# A helical minibinder against a gammaproteobacterial periplasmic protein

The starting design is a 92-residue minibinder that lays its second helix across a largely helical site on its target, a periplasmic protein from Gammaproteobacteria.

Target sequence: MKSILLPPLFLLCSVAANAMDYKPVIQSLMNDVCSTSQNVSVCMYQFSAAVKAGKAIGENVELCKKVANEERAMLDCESSESSAQFVDALFDTNRKAVESVQ

Starting design: MEEAKEKLKKALRYILETDLSSEKALIYGKFAANRMIIIALKEARQNPEIGKAFEESERLIQKAVESSDDPEAVRYYVREFARRLLAFLESQ

Predicted complex (target, then binder):
């Protein structure tokens, strides 16, 4: 009785999401970054914090498109927009550095 | 970091003192919650009360998002978020 209810549902939950899903990509990147760290738990926290900060910055850039110009200063929209540009620039700089040594 | 907290308090006071539509309340609430993320990422490991305030803020804003078909519920959850987080930040 009990085996009929649990194994089929468990197997169905694992089907096919990973190829179209960013979760395993993010986890793989975190593991690659942190595999040689002296403190893996702190490294994983810091990696996830950076990802979460990028998410917050991007969301606030999008929210700033929905507010009036006089509200932009109160919400400090220029800071969010500048931070998003820095994230892109940081990635491009590091990608070019890695490519130049390979 | 003190400047980021003062800017956050200013935004929370605006939410509480202004009669915002549910759409504007949600925009301002999400923006403020995203600012709280930055504070929590830097400080929650050294100050568990900041971590708790962050978790409560995320929960209330998520309830506001889930209430999108009920404008009064959206306004309630965003105002409750602002009230609780402002009280916490002022107690620090």
């Amino acid at each position: 009785m009990k085996s009929i209810l649990l194994p089929p549902l468990f197997l169905l939950c694992s089907v096919a999401a990973n190829a179209m899903d960013y979760k395993p990509v993010i986890q793989s990147l975190m593991n690659d970054v942190c595999s040689t760290s002296q403190n893996v738990s702190v490294c994983m926290y810091q990696f996830s914090a950076a990802v979460k900060a990028g998410k917050a910055i991007g969301e606030n850039v999008e929210l700033c498109k929905k507010v009036a110009n006089e509200e932009r200063a109160m919400l400090d929209c220029e800071s969010s927009e500048s931070s998003a540009q820095f994230v892109d620039a940081l990635f491009d700089t590091n990608r070019k550095a890695v490519e130049s040594v390979q | 970091m003190e400047e980021a907290k003062e800017k956050l308090k200013k935004a929370l006071r605006y939410i509480l003192e202004t009669d915002l539509s549910s759409e504007k309340a949600l925009i301002y609430g999400k923006f403020a919650a995203n600012r709280m993320i930055i504070i929590a990422l830097k400080e929650a490991r050294q100050n568990p009360e900041i971590g708790k305030a962050f978790e409560e803020s995320e929960r209330l804003i998520q309830k506001a998002v889930e209430s999108s078909d009920d404008p009064e519920a959206v306004r309630y959850y965003v105002r409750e978020f602002a009230r609780r987080l402002l009280a916490f930040l002022e107690s620090q």

All structures and binding effects here are computed; none are measured.

On binder helix 2, Lys24 and Tyr28 meet target Glu71, while Ile27 and Phe31 rest against target Leu63. Asn34 hydrogen-bonds to target Glu59 and Asn60, and Arg35 reaches target Leu75 and Asp76. Further along, Ile37, Leu41 and Arg45 follow the target surface from Ala56 to Tyr45. Helix 1 adds Lys7 and Tyr14, and helix 3 adds Phe54.

Each variant makes one edit to the incumbent, the best binder so far, and is compared with it.

## Helix 2 and its flanking helices

Is K63A likely to hurt the interaction with the target?

Result: No, predicted binding stays about the same, and the incumbent remains. Neither lysine nor alanine at this helix 3 position makes a lasting target contact, which probably explains the indifference.

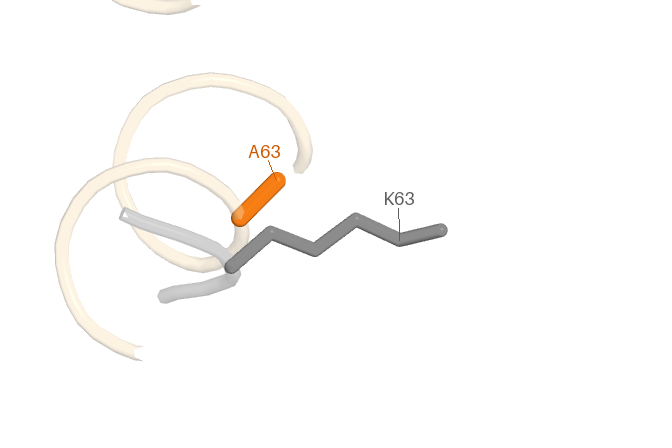
Binder edit K63A, with the old side chain gray and the new one orange; target residues, otherwise blue, are too distant to appear. Only one of the repeated predictions is pictured each time, with dashes for its possible hydrogen bonds; some don't hold up in repeat predictions, and the text doesn't count them.

What is the expected affinity change for the I27F variant?

Result: A decrease, so Ile27 stays. Isoleucine sits against target Leu63 and Lys66. Phenylalanine keeps both and adds target Val67, but binder Tyr28 loses contact with target Met74. The larger ring may disturb the neighbouring fit.

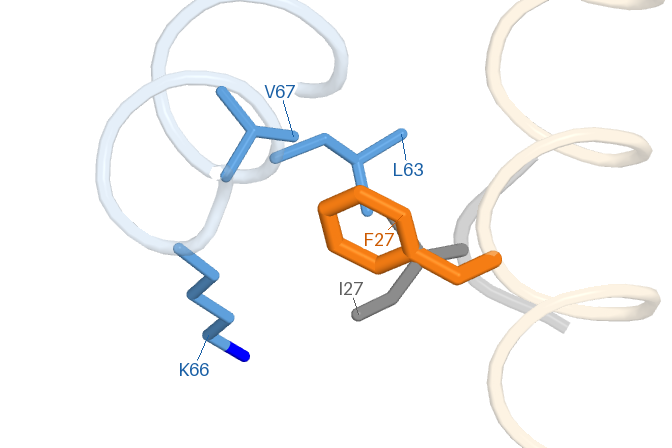
I27F beside target Leu63, Lys66 and Val67.

Assume I38V is introduced. Is binding predicted to drop?

Result: No, it is predicted to stay level, and the edit is set aside. Isoleucine has no persistent target contact here, and neither does the shorter valine, so there seems little to lose.

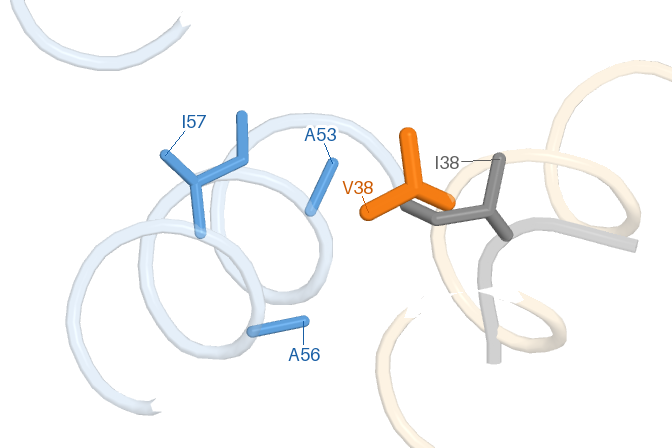
I38V with target Ala53, Ala56 and Ile57.

Hypothetically, would Y28K make this design worse or better at binding?

Result: Worse, by prediction, so the incumbent stands. Tyrosine hydrogen-bonds to target Glu71 and touches target Met74 and Leu75. Lysine forms a salt bridge with that glutamate and keeps the methionine contact, but loses the leucine. A flexible, charged side chain may suit this partly nonpolar patch poorly.

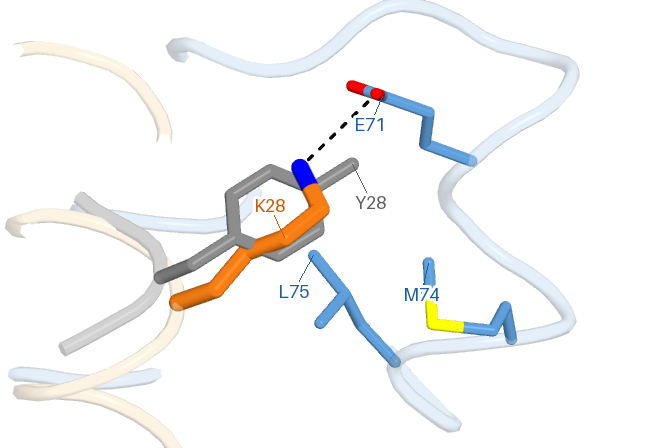
Y28K with target Glu71, Met74 and Leu75.

Good or bad for binding: N34G?

Result: Bad, as modelled, and Asn34 is retained. Asparagine lies against target Ala56 and Asn60 and hydrogen-bonds to target Glu59 and Asn60. Glycine only grazes that surface, and binder Tyr28 loses target Met74. The missing hydrogen bonds probably matter, as may glycine's tendency to destabilize helices.

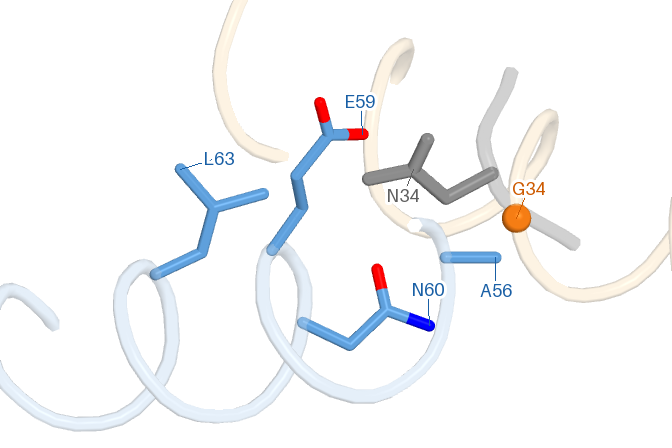
N34G with target Ala56, Glu59, Asn60 and Leu63.

How does K7N change affinity for the target?

Result: Predicted affinity is essentially unchanged, so Lys7 stays. Its salt bridge to target loop residue Asp76 disappears, and asparagine makes no stable contact in its place. The pair may contribute little, as is common when water competes for the charges.

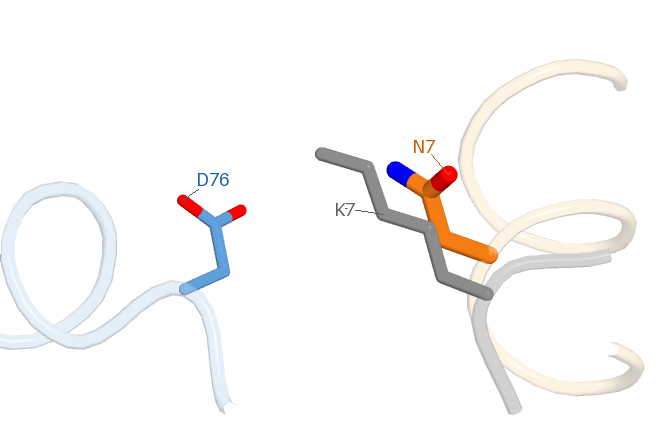
K7N with target Asp76.

## Helix 2 along the target's Lys52 to Leu75 stretch

Could you tell me whether I38L is likely to hurt the interaction?

Result: No, it is predicted to help, and this variant becomes the incumbent. Where isoleucine has no lasting contact, leucine nestles against target Ala53, Ala56 and Ile57. Leucine branches further from the backbone than isoleucine or valine, which plausibly lets it reach a nonpolar patch that both miss.

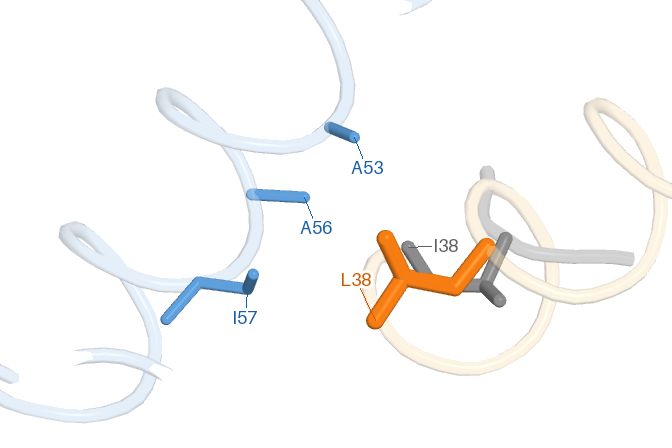
I38L with target Ala53, Ala56 and Ile57.

What affinity change is expected for Y28V?

Result: An increase, and the edit is carried forward. Tyrosine's hydrogen bond to target Glu71 and its packing there and on target Leu75 give way to a faint touch on that leucine. Binder Tyr14 now packs against and hydrogen-bonds to target Glu71, and binder Lys10 reaches target Met74, although binder Arg35 loses its salt bridge to target Asp76. A compact, uncharged residue may let helix 1 settle in as tyrosine and lysine do not.

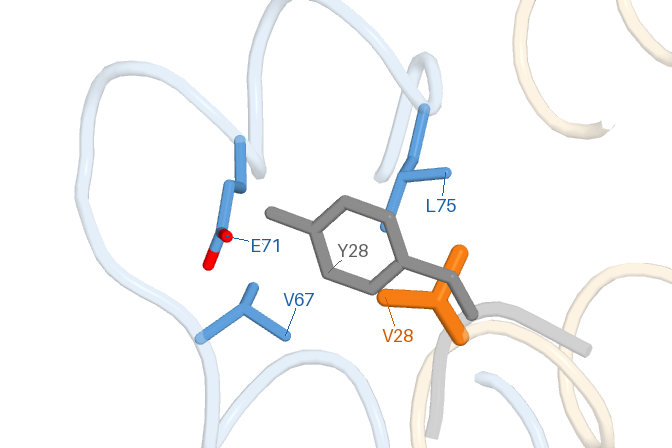
Y28V with target Val67, Glu71 and Leu75.

Suppose I27W is introduced. Is binding predicted to drop?

Result: Yes, it is predicted to drop sharply, so the incumbent holds. Of isoleucine's partners, target Leu63 and Lys66, tryptophan keeps only the leucine. Binder Lys10 and Tyr14 also lose their packing against target Met74 and Glu71, respectively. The bulky ring may prop the surfaces apart.

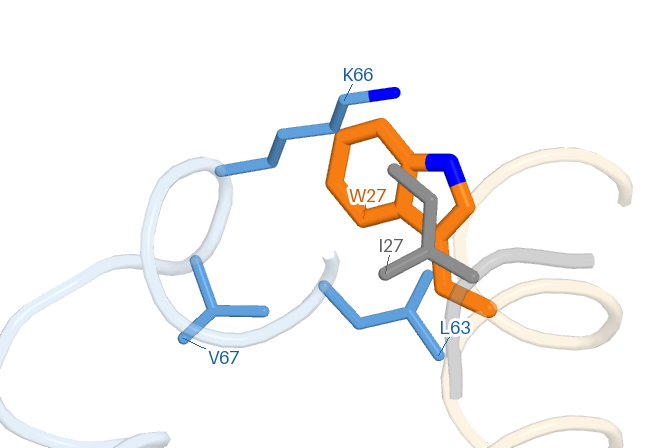
I27W with target Leu63, Lys66 and Val67.

Would I27F, made on the current incumbent, make binding worse or better?

Result: Far worse, by prediction, and Ile27 stays. Phenylalanine again adds target Val67 to isoleucine's contacts, and binder Arg35 regains its salt bridge. However, binder Lys10 and Tyr14 lose the same packing as with tryptophan, and binder Phe31 loses a backbone hydrogen bond to target Asn60. Aromatic bulk here appears to cost contacts elsewhere.

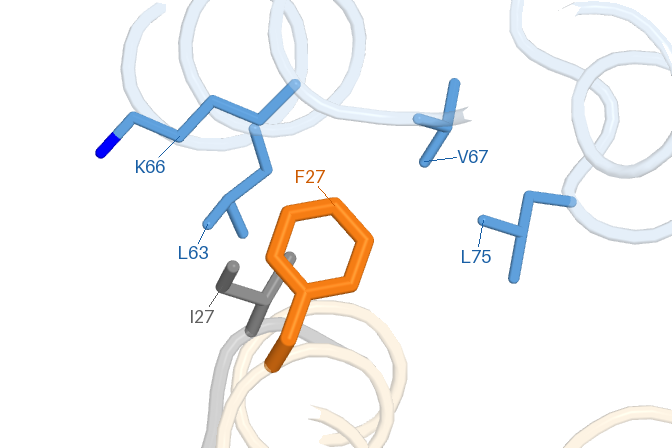
I27F with target Leu63, Lys66, Val67 and Leu75.

Good or bad for binding: I37D?

Result: Bad, as computed, so Ile37 remains. Both side chains lie against target Lys52, and the contacts alone do not explain the loss. Aspartate gains no salt bridge and may be a poorer partner for the lysine's hydrocarbon stem.

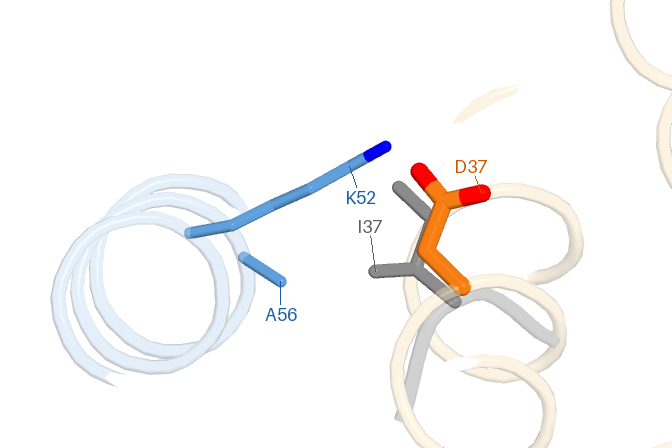
I37D with target Lys52 and Ala56.

How does F31S change affinity for the target?

Result: It raises predicted affinity, giving a new incumbent. Phenylalanine contacts target Asn60, Leu63, Cys64 and Leu75. Serine still touches target Leu75 and hydrogen-bonds to its backbone and to target Asn60. Binder Ala11 gains packing against target Met74, and binder Arg35 bonds to that methionine's backbone. In exchange, binder Lys7 and Lys10 lose packing contacts and binder Tyr14 loses its bond to target Glu71. A small side chain may allow a better overall seating.

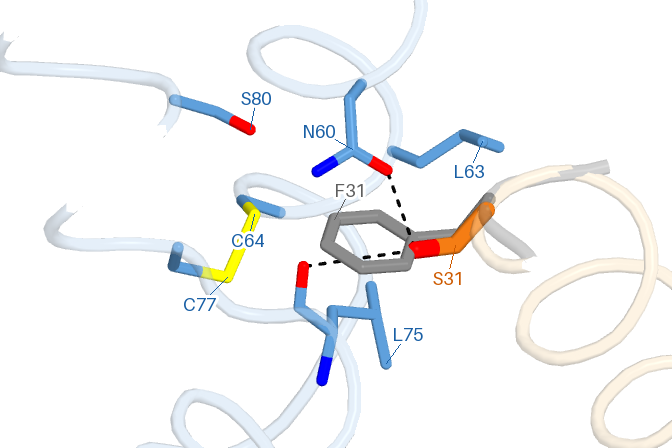
F31S with target Asn60, Leu63, Cys64, Leu75, Cys77 and Ser80.

## The end of helix 2 near target Tyr45

Is A44E likely to hurt the interaction with the target?

Result: No, it is expected to help, and the edit joins the incumbent. Alanine makes no sustained contact, whereas the longer glutamate hydrogen-bonds to target Tyr45. Binder Ser31 also gains a backbone hydrogen bond to target Asn60. The bond to the tyrosine plausibly secures this end of the helix.

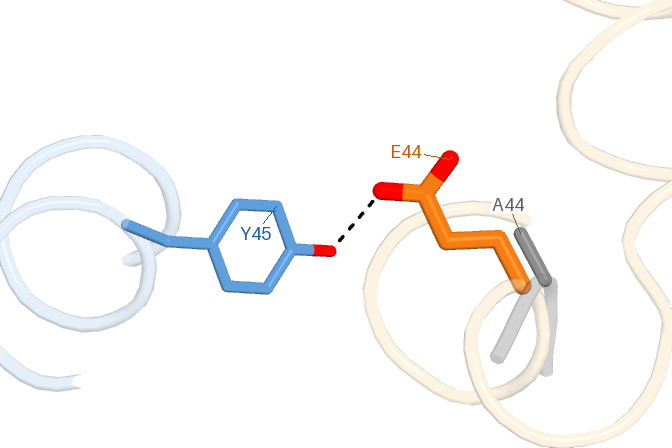
A44E with target Tyr45.

What is the expected affinity change for the L41R variant?

Result: A decrease, so Leu41 stays. Leucine covers target Ala49, Lys52 and Ala53, while arginine retains only the first. Binder Ile27 loses target Lys66, and binder Asn34 loses its bond to target Glu59. Binder Ser31 trades hydrogen bonds and binder Arg35 gains packing on target Asp76, apparently without compensating. The alanine patch seems to prefer a nonpolar partner.

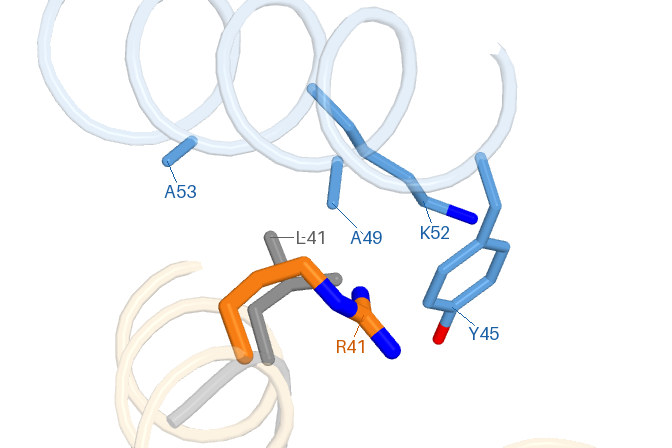
L41R with target Tyr45, Ala49, Lys52 and Ala53.

## Around target Met74 and Leu75

Assume R35G is introduced. Is binding predicted to drop?

Result: Yes, a large drop is predicted, and Arg35 is kept. Arginine bonds to the backbone of target Met74 and rests on target Leu75; glycine does neither. Binder Ala11 loses its contact and binder Ser31 its backbone bond, although binder Lys7 and Val28 gain packing. Losing an anchor and loosening the helix could both contribute.

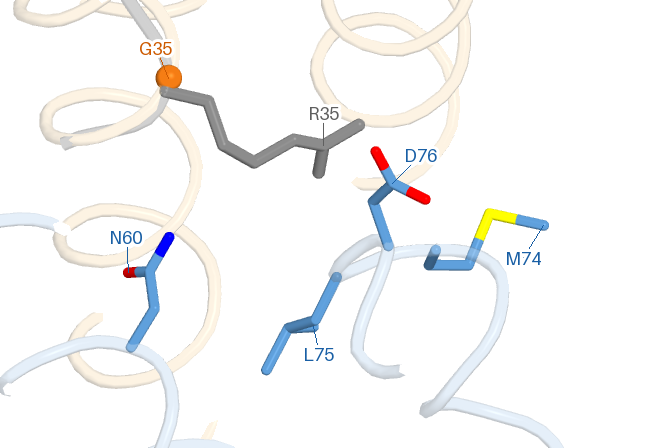
R35G with target Asn60, Met74, Leu75 and Asp76.

Hypothetically, would Y14R make binding worse or better?

Result: Neither, by prediction, so Tyr14 stays. Both residues lean on target Met74. Binder Ala11 loses that methionine, while binder Val28 gains it along with target Leu75. Arginine's long stem may stand in adequately for the ring.

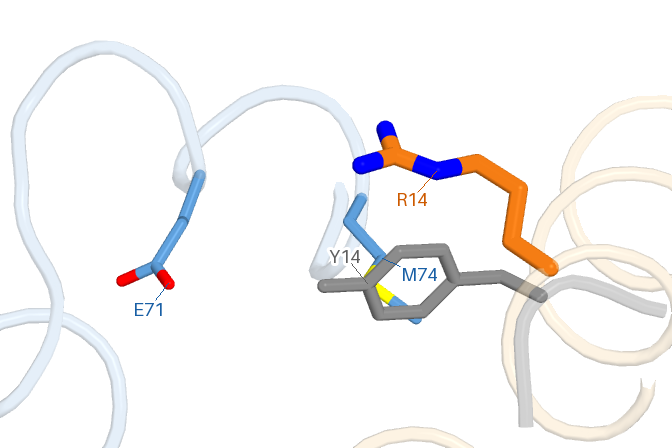
Y14R with target Glu71 and Met74.

Good or bad for binding: S31A?

Result: Neither, as modelled, and Ser31 remains. In this incumbent, serine touches target Leu75 and bonds to target Asn60 through the binder backbone, and alanine does the same. Binder Val28 also gains contact with target Leu75. This suggests that the benefit of replacing phenylalanine owes more to small size than to the hydroxyl.

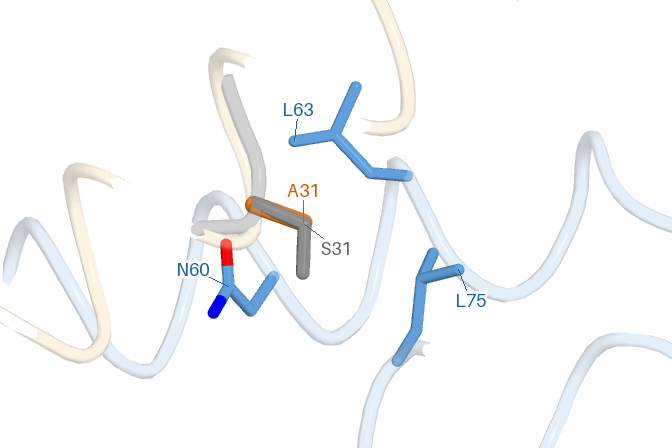
S31A with target Asn60, Leu63 and Leu75.

## The whole interface

The best design carries I38L, Y28V, F31S and A44E. It is predicted to bind far better than the start, and its interface is modelled with confidence.

Final design: MEEAKEKLKKALRYILETDLSSEKALIVGKSAANRMILIALKEERQNPEIGKAFEESERLIQKAVESSDDPEAVRYYVREFARRLLAFLESQ

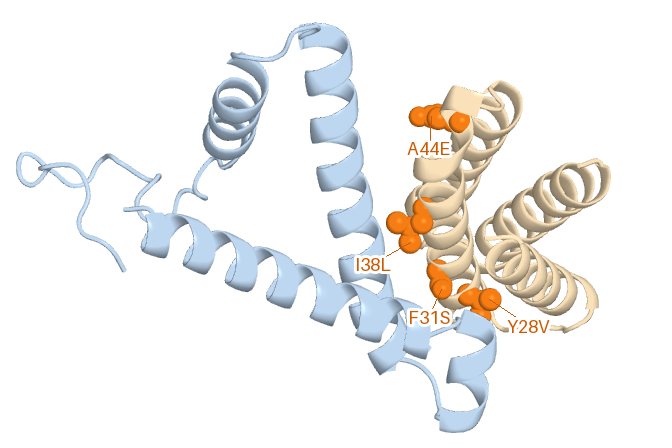
The final complex, with the target pale blue, the binder pale orange and side chains that differ from the start as orange spheres.

Against this target, the predictions favor an interface carried by binder helix 2. They favor aliphatic side chains at four binder positions: Ile27 against target Leu63 and Lys66, Ile37 against target Lys52, and Leu38 and Leu41 over the target's alanine-rich face. Polar anchors complete the fit, with binder Asn34 bonding to target Glu59 and Asn60, binder Arg35 to the backbone of target Met74, and binder Glu44 to target Tyr45.

Near target Leu75, small binder residues are favored: valine at 28, and serine or alanine at 31. Binder positions 7, 14 and 63 tolerate the edits tried. The predictions argue against aromatic bulk at binder position 27, lysine at 28, aspartate at 37, arginine at 41, and glycine at 34 or 35.